# Nanobody mutations against Puccinia thioredoxin

Target, thioredoxin from Puccinia: MRYNGLQQAFPSVSLENKPIVIEFWAAWCASCKHIGPTFEGLSDQWSHKLTFVLVDVDDKAFGFEFSRGHGVRAMPTFQIIVDGVKVSELVGADQEKLVRWLLDCFRV

Starting nanobody, numbered sequentially along the chain: QVQLQESGGGLVQAGGSLRLSCAASGSSGIIKIMGWYRQAPGKQREFVAISFSDDTKYAGSVKGRFTISRDNAKNTVYLQMNSLEPEDTAVYYCNVLYNFVRYWGQGTQVTVSA

Structure prediction before any mutation:
Amino acid sequence: MRYNGLQQAFPSVSLENKPIVIEFWAAWCASCKHIGPTFEGLSDQWSHKLTFVLVDVDDKAFGFEFSRGHGVRAMPTFQIIVDGVKVSELVGADQEKLVRWLLDCFRV
Amino acid sequence: QVQLQESGGGLVQAGGSLRLSCAASGSSGIIKIMGWYRQAPGKQREFVAISFSDDTKYAGSVKGRFTISRDNAKNTVYLQMNSLEPEDTAVYYCNVLYNFVRYWGQGTQVTVSA
Repeated sequence: MRYNGLQQAFPSVSLENKPIVIEFWAAWCASCKHIGPTFEGLSDQWSHKLTFVLVDVDDKAFGFEFSRGHGVRAMPTFQIIVDGVKVSELVGADQEKLVRWLLDCFRV
Repeated sequence: QVQLQESGGGLVQAGGSLRLSCAASGSSGIIKIMGWYRQAPGKQREFVAISFSDDTKYAGSVKGRFTISRDNAKNTVYLQMNSLEPEDTAVYYCNVLYNFVRYWGQGTQVTVSA
């Protein structure tokens, strides 16, 4: 699954779909580059259970308004969306925290 | 795997109250994401309320009237429905998300008469 190919396909986030994991990022964000391989690895591992999405917060056609509507104030920000509801959020580029955060949300 | 059992539905007059329960069995621990959805005849299933960890969210149409709660020791989620209106008539479904798998109950009918 290509890392950049997912950002363009989500205007119809549906209640019946898999949970969505969103990374909000910007091209000027060095921390986002650092965490990128980790997020891509999680996508490779879990895309059969979860939908992974990248949102460029500077994208004028979609990402800017979308990220503001989701309350994003810092980069990177990760959110888990279940049936249109934000059920968890993580701010920052700590690789171990990102992995733990994702698994904890869907496990005991 | 996880099995869900809803209860508490029935027929009630407008202005009345009902309490729905949904007991989850077959998990090895506490289920963190549990919720209630409903489907009226001829309509799409819609979100009612969700409990995640120590937080909750409600659909706008039920906010202030419905309260979701849970008992983690029993892996049970509740929906207290007050000030019921005929528009609340629907099959109510329990839903949980556990180990990346979504589980649905069979539903319980709530009918609110004028």

Every structure and every outcome below is a model's in silico estimate of binding; nothing here has been measured.

## L97S

What happens when L97, in CDR3 of the starting design, becomes serine?

Prediction: the design is much less likely to bind, by the model, so the starting design remains the current lead. There, L97 sits against the target's P19, V82 and F106. The model finds no reliable position for S97, so no replacement contact can be read. A likely reason is that serine is too small and polar to fill a greasy site.

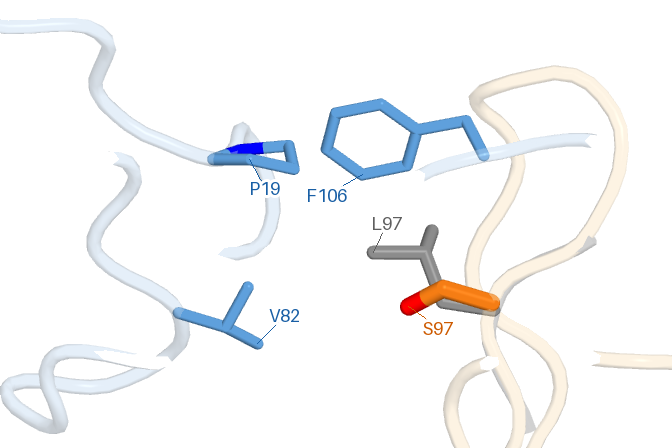
Close-up of L97S, with the old side chain in gray, the new one in orange and the target's P19, V82 and F106 in blue. Each close-up shows one of several predicted models, with close polar atoms joined by dashes; the discussion ignores those that don't recur across predictions.

## S53K + R102Q

Can the current lead take two mutations at once, S53K in CDR2 and R102Q in CDR3?

Prediction: with both in place, the design is less likely to bind, by the model, and neither is kept. S53 has no lasting contact with the target, while R102 forms a salt bridge with the target's D83. Neither new side chain is placed with confidence. Glutamine carries no charge and cannot keep that salt bridge, which may contribute, but the two mutations are not tested apart.

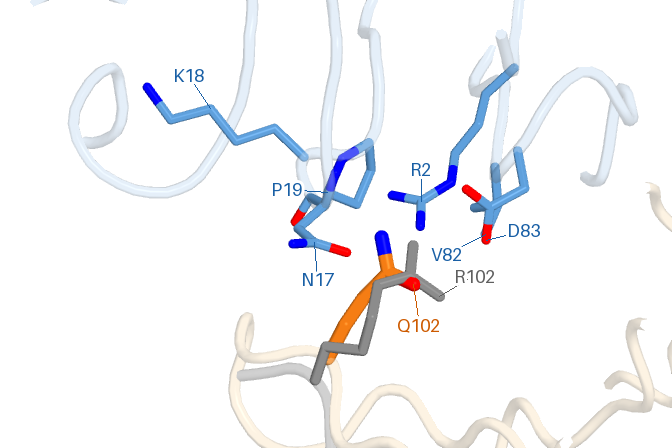
Close-up of R102Q, with the target's N17, P19, V82 and D83 among the residues drawn.

## F52M

Does methionine serve as well as phenylalanine at position 52, in CDR2?

Prediction: no, this design is less likely to bind, by the model, and F52 stays in the current lead. F52 lies against the target's V85 and V87, whereas M52 keeps only V87. Methionine is still hydrophobic, so the drop probably reflects the lost contact with V85 rather than a change in polarity.

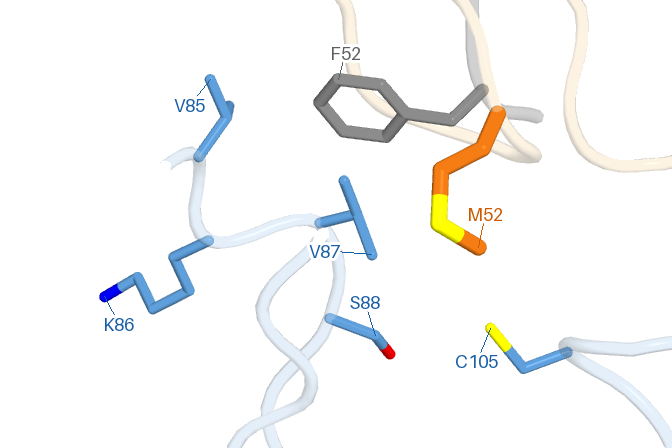
Close-up of F52M, with the target's V85, K86, V87 and C105 among the residues drawn.

## I30F

What does a larger, aromatic side chain do at position 30, in CDR1?

Prediction: the design is about as likely to bind as before, by the model, and the current lead is unchanged. I30 makes only marginal contact with the target's V108, and F30 does little more, grazing R107 and V108. Elsewhere, the binder's I33 now meets F106 and its I50 meets V82. The added bulk apparently finds little to hold at this edge.

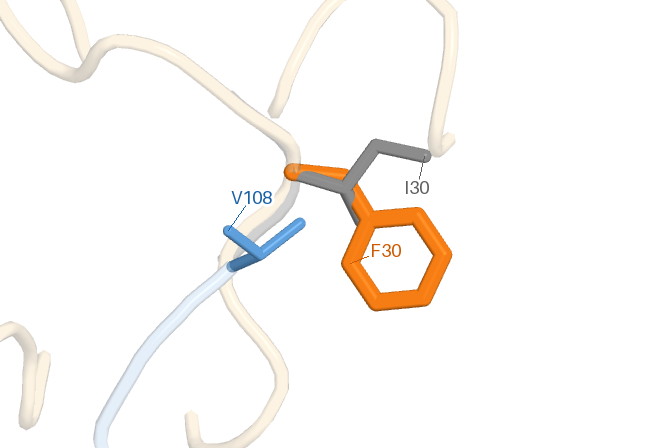
Close-up of I30F, with the target's V108 drawn.

## L97G

If position 97 in CDR3 loses its side chain altogether, how does the design fare?

Prediction: it is much less likely to bind, by the model, and L97 is retained. The leucine's contacts with the target's P19, V82 and F106 have no visible successor, because G97 is not placed reliably. Glycine has no side chain to cover these hydrophobic residues, which probably explains the large drop.

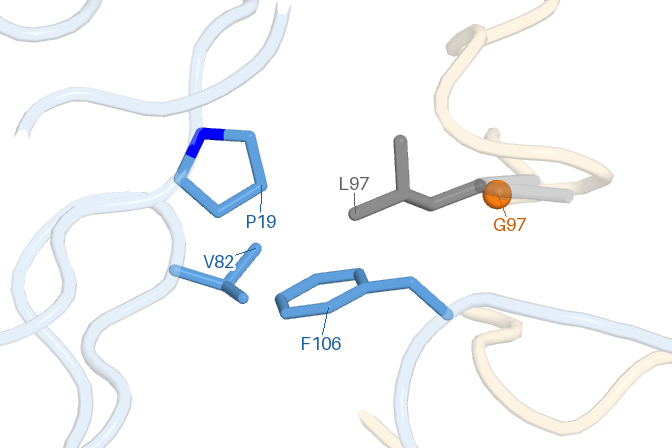
Close-up of L97G, with the target's P19, V82 and F106 drawn.

## F52I + L97T

Could two smaller, branched side chains, F52I in CDR2 and L97T in CDR3, work together?

Prediction: the pair makes the design much less likely to bind, by the model, so the current lead keeps F52 and L97. Those two residues cover V85 and V87, and P19, V82 and F106, respectively, on the target. Neither replacement has a dependable position. Both side chains shrink, which may cost hydrophobic contact, but the design cannot show how the loss divides between them.

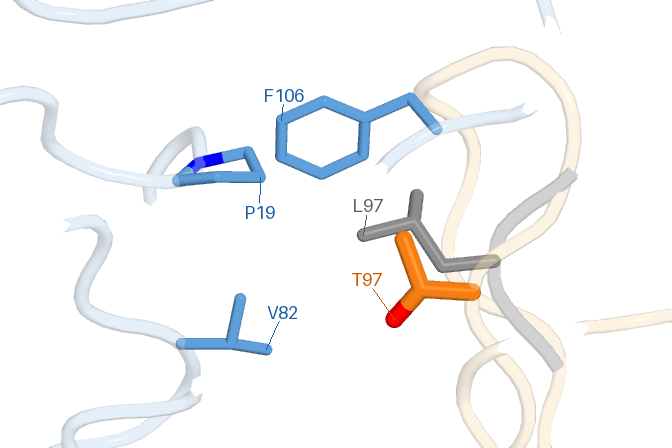
Close-up of L97T, with the target's P19, V82 and F106 drawn.

## Y98F

Does the hydroxyl of Y98, in CDR3, matter?

Prediction: apparently not much, as the design is about as likely to bind without it, by the model. The current lead still stands. Y98 rests on the target's V108, and F98 makes only slight contact with F106 instead. Meanwhile the binder's K32 reaches R107 and its I33 reaches F106, and these shifts may offset the weaker contact at position 98.

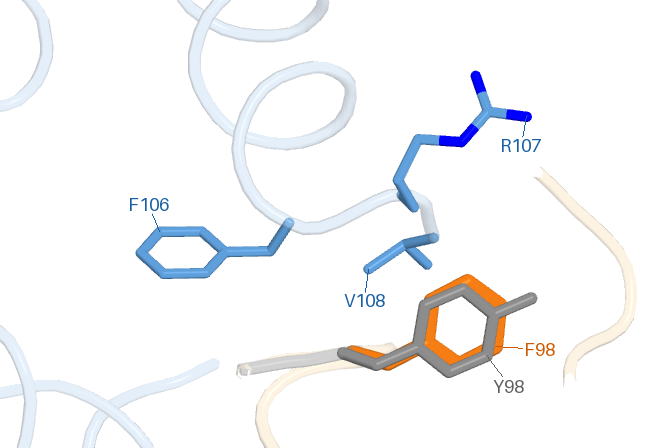
Close-up of Y98F, with the target's F106, R107 and V108 drawn.

## I33L + F100K

How does the design respond to I33L in CDR1 combined with F100K in CDR3?

Prediction: it becomes much less likely to bind, by the model, and both mutations are dropped. I33 has only faint contact with the target's V87 and C105, but F100 is surrounded by W46, K49, L50, L103 and F106. The model places neither new side chain with confidence. A charged lysine suits a mostly hydrophobic site poorly and sits near the target's own K49, so F100K is the likelier culprit, though the pair is not separated.

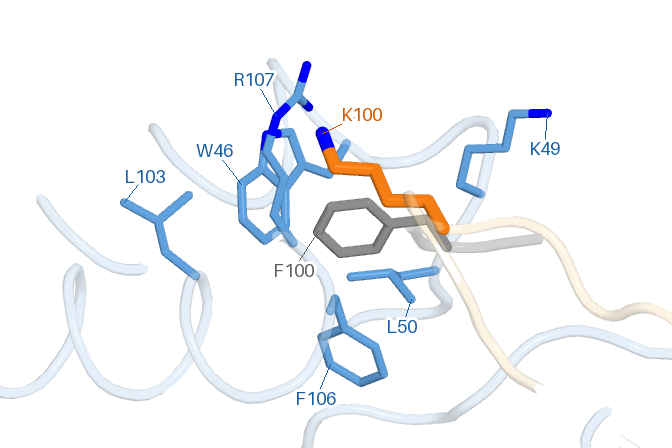
Close-up of F100K, with the target's W46, K49, L50, L103, F106 and R107 drawn.

## N99H

What if N99, in CDR3, becomes histidine?

Prediction: the design is more likely to bind, by the model, and N99H enters the current lead. The backbone hydrogen bond between position 99 and the target's F106 is kept. In addition, the H99 side chain hydrogen-bonds to the backbone of R107 and rests against R107 and V108. Nearby, I30 and K32 gain contact with R107 and I33 with F106, while Y98 lets go of V108. Histidine's larger, still polar ring probably helps by adding contact and a hydrogen bond together.

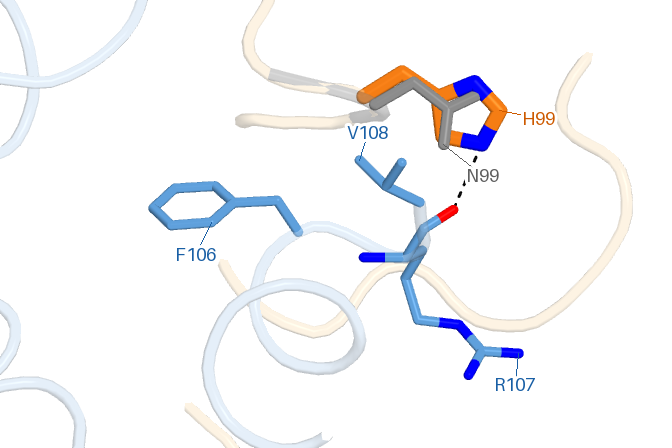
Close-up of N99H, with the target's F106, R107 and V108 drawn.

## I33H + F52P

With H99 now in the lead, can I33H in CDR1 and F52P in CDR2 be added?

Prediction: together they leave the design much less likely to bind, by the model, and the lead does not change. Before the mutations, I33 touches the target's F106, and F52 covers V85, K86 and V87. Neither H33 nor P52 has a trustworthy position. Both changes remove hydrophobic side chains that were in contact, a plausible reason for the loss, but the share of each is unknown.

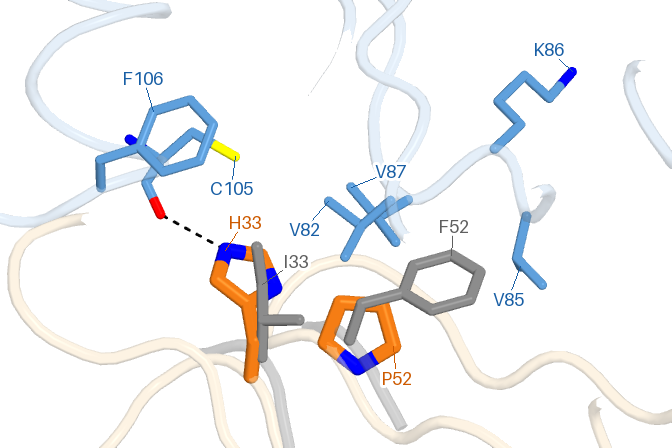
Close-up of I33H and F52P, with the target's V85, K86, V87 and F106 among the residues drawn.

## F100W

Is a bigger aromatic ring an advantage at position 100, in CDR3?

Prediction: the model says it is not, rating this design less likely to bind, and F100 stays. The contacts do not explain this. W100 keeps the phenylalanine's neighbors on the target, W46, K49, L50, F106 and V108, and adds L102 and L103. Perhaps the larger ring is harder to accommodate, but that is only a guess.

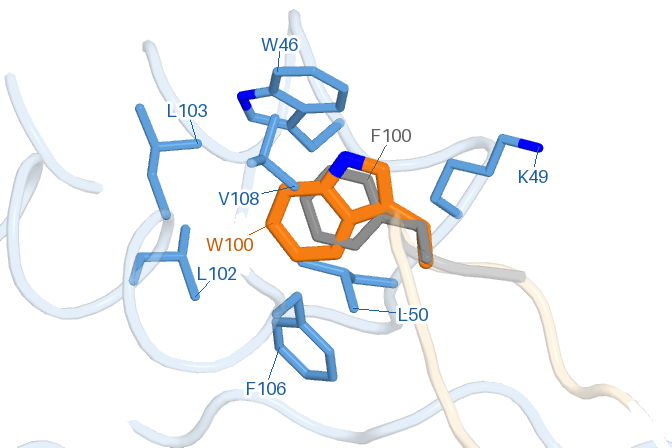
Close-up of F100W, with the target's W46, K49, L50, L102, L103, F106 and V108 drawn.

## G29K

What does a long, charged side chain bring to position 29, in CDR1?

Prediction: the design is more likely to bind, by the model, and the current lead now carries G29K as well as N99H. G29 has no steady contact with the target, whereas K29 lies along R107. Also, F100 gains contact with L103, and K32 loses some of its contact with D104. Lysine and arginine are both positive, so the benefit more likely comes from added contact than from charge.

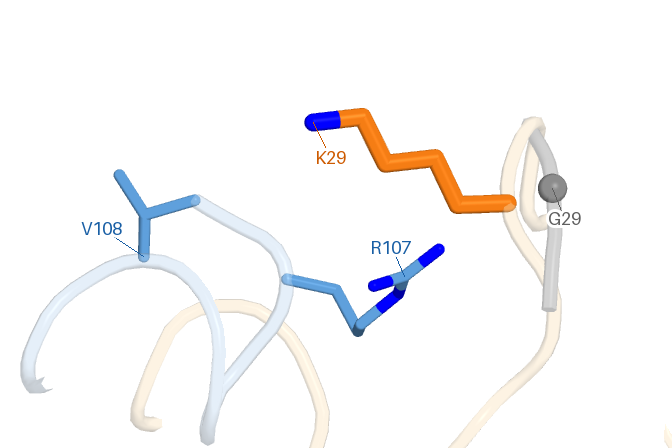
Close-up of G29K, with the target's R107 and V108 drawn.

## K32W

Can tryptophan stand in for K32, in CDR1?

Prediction: it can, with no real change in how likely the design is to bind, by the model. The current lead keeps K32. That lysine forms a salt bridge with the target's D104 but also sits near the like-charged R107. W32 instead hydrogen-bonds to the backbone of D104 and rests on C105 and R107, while the binder's K29 gains a hydrogen bond to the backbone of V108. Aromatic contact may make up for the lost salt bridge.

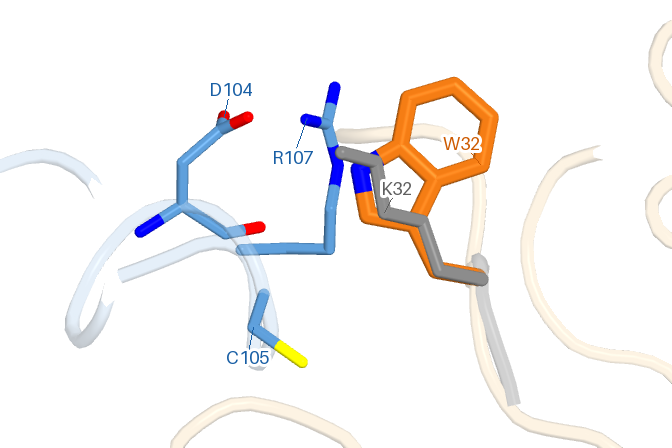
Close-up of K32W, with the target's D104, C105 and R107 drawn.

## K29R + L97T

Does the design tolerate K29R in CDR1 alongside L97T in CDR3?

Prediction: it does not, becoming much less likely to bind, by the model, and neither mutation is carried forward. R29 still lies on the target's R107 and adds a hydrogen bond to its backbone, despite the matching charges. T97, however, keeps only F106 and loses P19 and V82. The smaller, more polar threonine is the probable cause, although K29R is never tested alone.

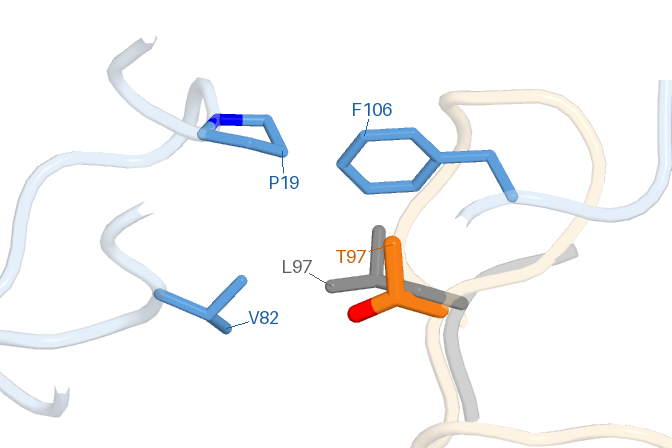
Close-up of L97T, with the target's P19, V82 and F106 drawn.

## K32Y + V101D

What do K32Y in CDR1 and V101D in CDR3 do as a pair?

Prediction: the design is more likely to bind, by the model, and both join G29K and N99H in the current lead. Y32 gives up the salt bridge with the target's D104, but rests on C105 and R107 and hydrogen-bonds to R107. V101 only brushes K49, whereas D101 forms a salt bridge with it. Opposite charges make that second change easy to rationalize, yet the gain belongs to the pair.

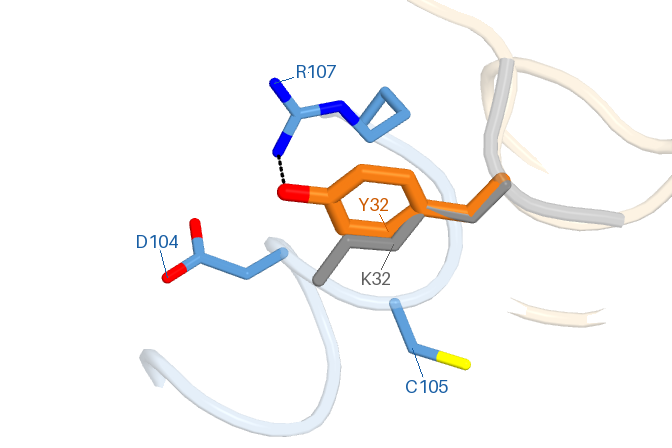
Close-up of K32Y, with the target's D104, C105 and R107 drawn.

## Y32I

Does position 32, in CDR1, need its new tyrosine, or will isoleucine do?

Prediction: the two are about equally likely to bind, by the model, so Y32 remains in the current lead. I32 still rests on the target's C105 and R107 but cannot make the tyrosine's hydrogen bond to R107. Hydrophobic contact may therefore be enough here.

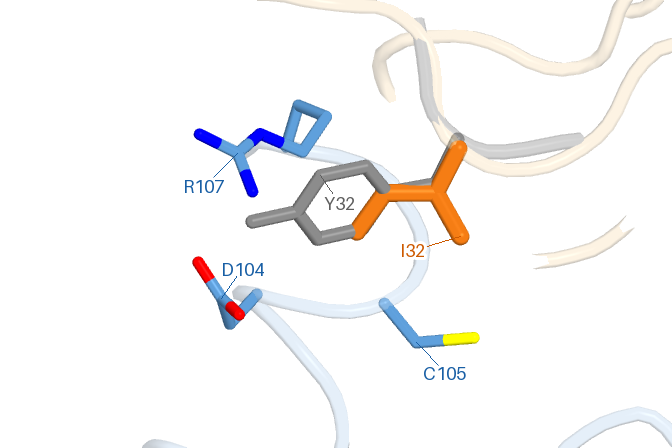
Close-up of Y32I, with the target's D104, C105 and R107 drawn.

## I30W + L97F

How does the lead handle two larger aromatics, I30W in CDR1 and L97F in CDR3?

Prediction: the design is neither more nor less likely to bind to any clear degree, by the model, and the lead is unaltered. W30 keeps its backbone hydrogen bond to the target's R107 and adds side-chain contact there. F97 covers the same P19, V82 and F106 as leucine. Other contacts are traded: Y32 swaps its hydrogen bond to R107 for one to the backbone of V87, and H99 loses its contact with the side of R107. Phenylalanine is hydrophobic like leucine, which may be why it is tolerated.

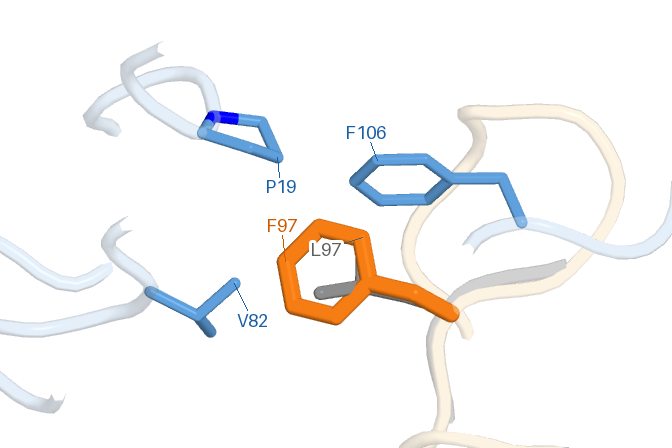
Close-up of L97F, with the target's P19, V82 and F106 drawn.

## F52V

Will a compact valine do the job of F52, in CDR2?

Prediction: this design is less likely to bind, by the model, and F52 is kept. V52 still meets the target's V87 but no longer V85, and the binder's I50 loses V82 and V85 as well. The shorter side chain probably covers too little of this hydrophobic strand.

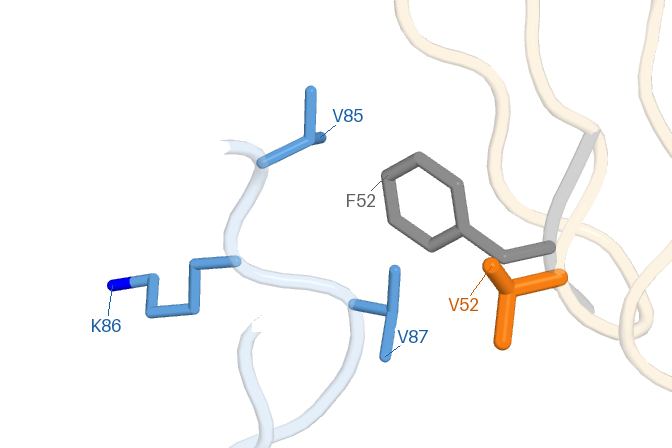
Close-up of F52V, with the target's V85, K86 and V87 drawn.

## F100M

Does position 100, in CDR3, require an aromatic ring?

Prediction: seemingly not, since the design is about as likely to bind with methionine, by the model. F100 stays in the lead. M100 keeps the target's W46, K49, L50, F106 and V108 and gives up L102 and L103. Methionine is also large and hydrophobic, which may be what matters most.

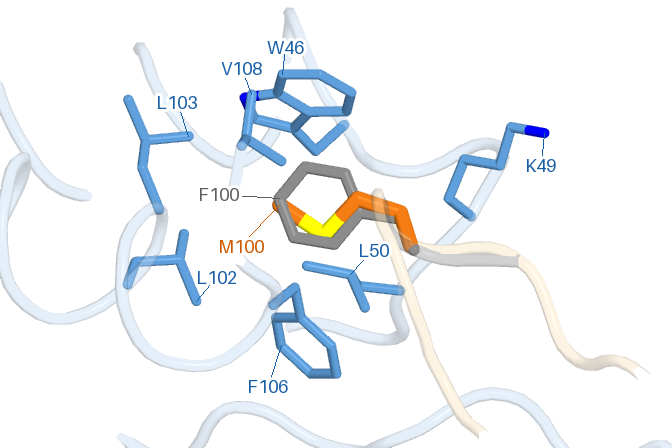
Close-up of F100M, with the target's W46, K49, L50, L102, L103, F106 and V108 drawn.

## The final design

Which design leads overall?

Prediction: the one carrying G29K, K32Y, N99H and V101D, which is much more likely to bind than the starting design, by the model.

Final design: QVQLQESGGGLVQAGGSLRLSCAASGSSKIIYIMGWYRQAPGKQREFVAISFSDDTKYAGSVKGRFTISRDNAKNTVYLQMNSLEPEDTAVYYCNVLYHFDRYWGQGTQVTVSA

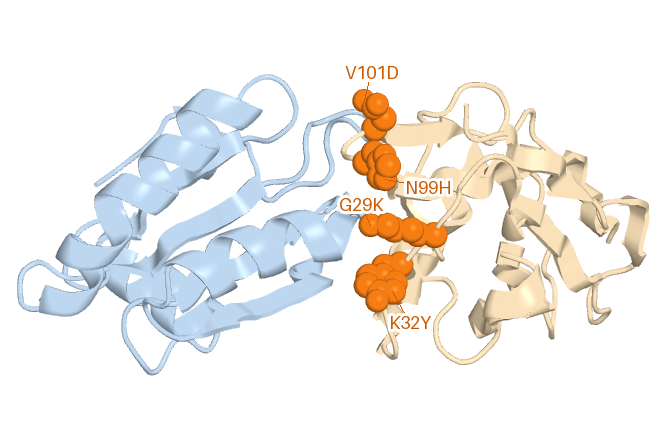
The whole final complex, with the target in pale blue, the binder in pale orange and the side chains that differ from the start as orange spheres.

## What this target wants from a binder

What do the predictions favor?

They favor hydrophobic side chains at three binder positions above all. Position 97 faces the target's P19, V82 and F106 and calls for leucine. Phenylalanine appears tolerated, though it was tried only alongside I30W. Serine and glycine cost a great deal, and both designs with threonine also fared badly. Position 52 wants phenylalanine against V85 and V87, since methionine and valine each fall short. Position 100 accepts phenylalanine or methionine among W46, L50 and F106; tryptophan does worse, and lysine looks unsuitable, though it was tested only with I33L.

Around the target's R107, the predictions favor added contact. Histidine at 99 and lysine at 29 each help on their own. Position 32 is permissive, with tyrosine, tryptophan and isoleucine all workable, and changes at 30 and 98 make little difference.

Charge is best matched to the target's. An aspartate at 101 can pair with K49, and R102 with D83, but both ideas rest on designs with paired mutations. The main things to avoid are small or polar replacements at 97 and shortened side chains at 52.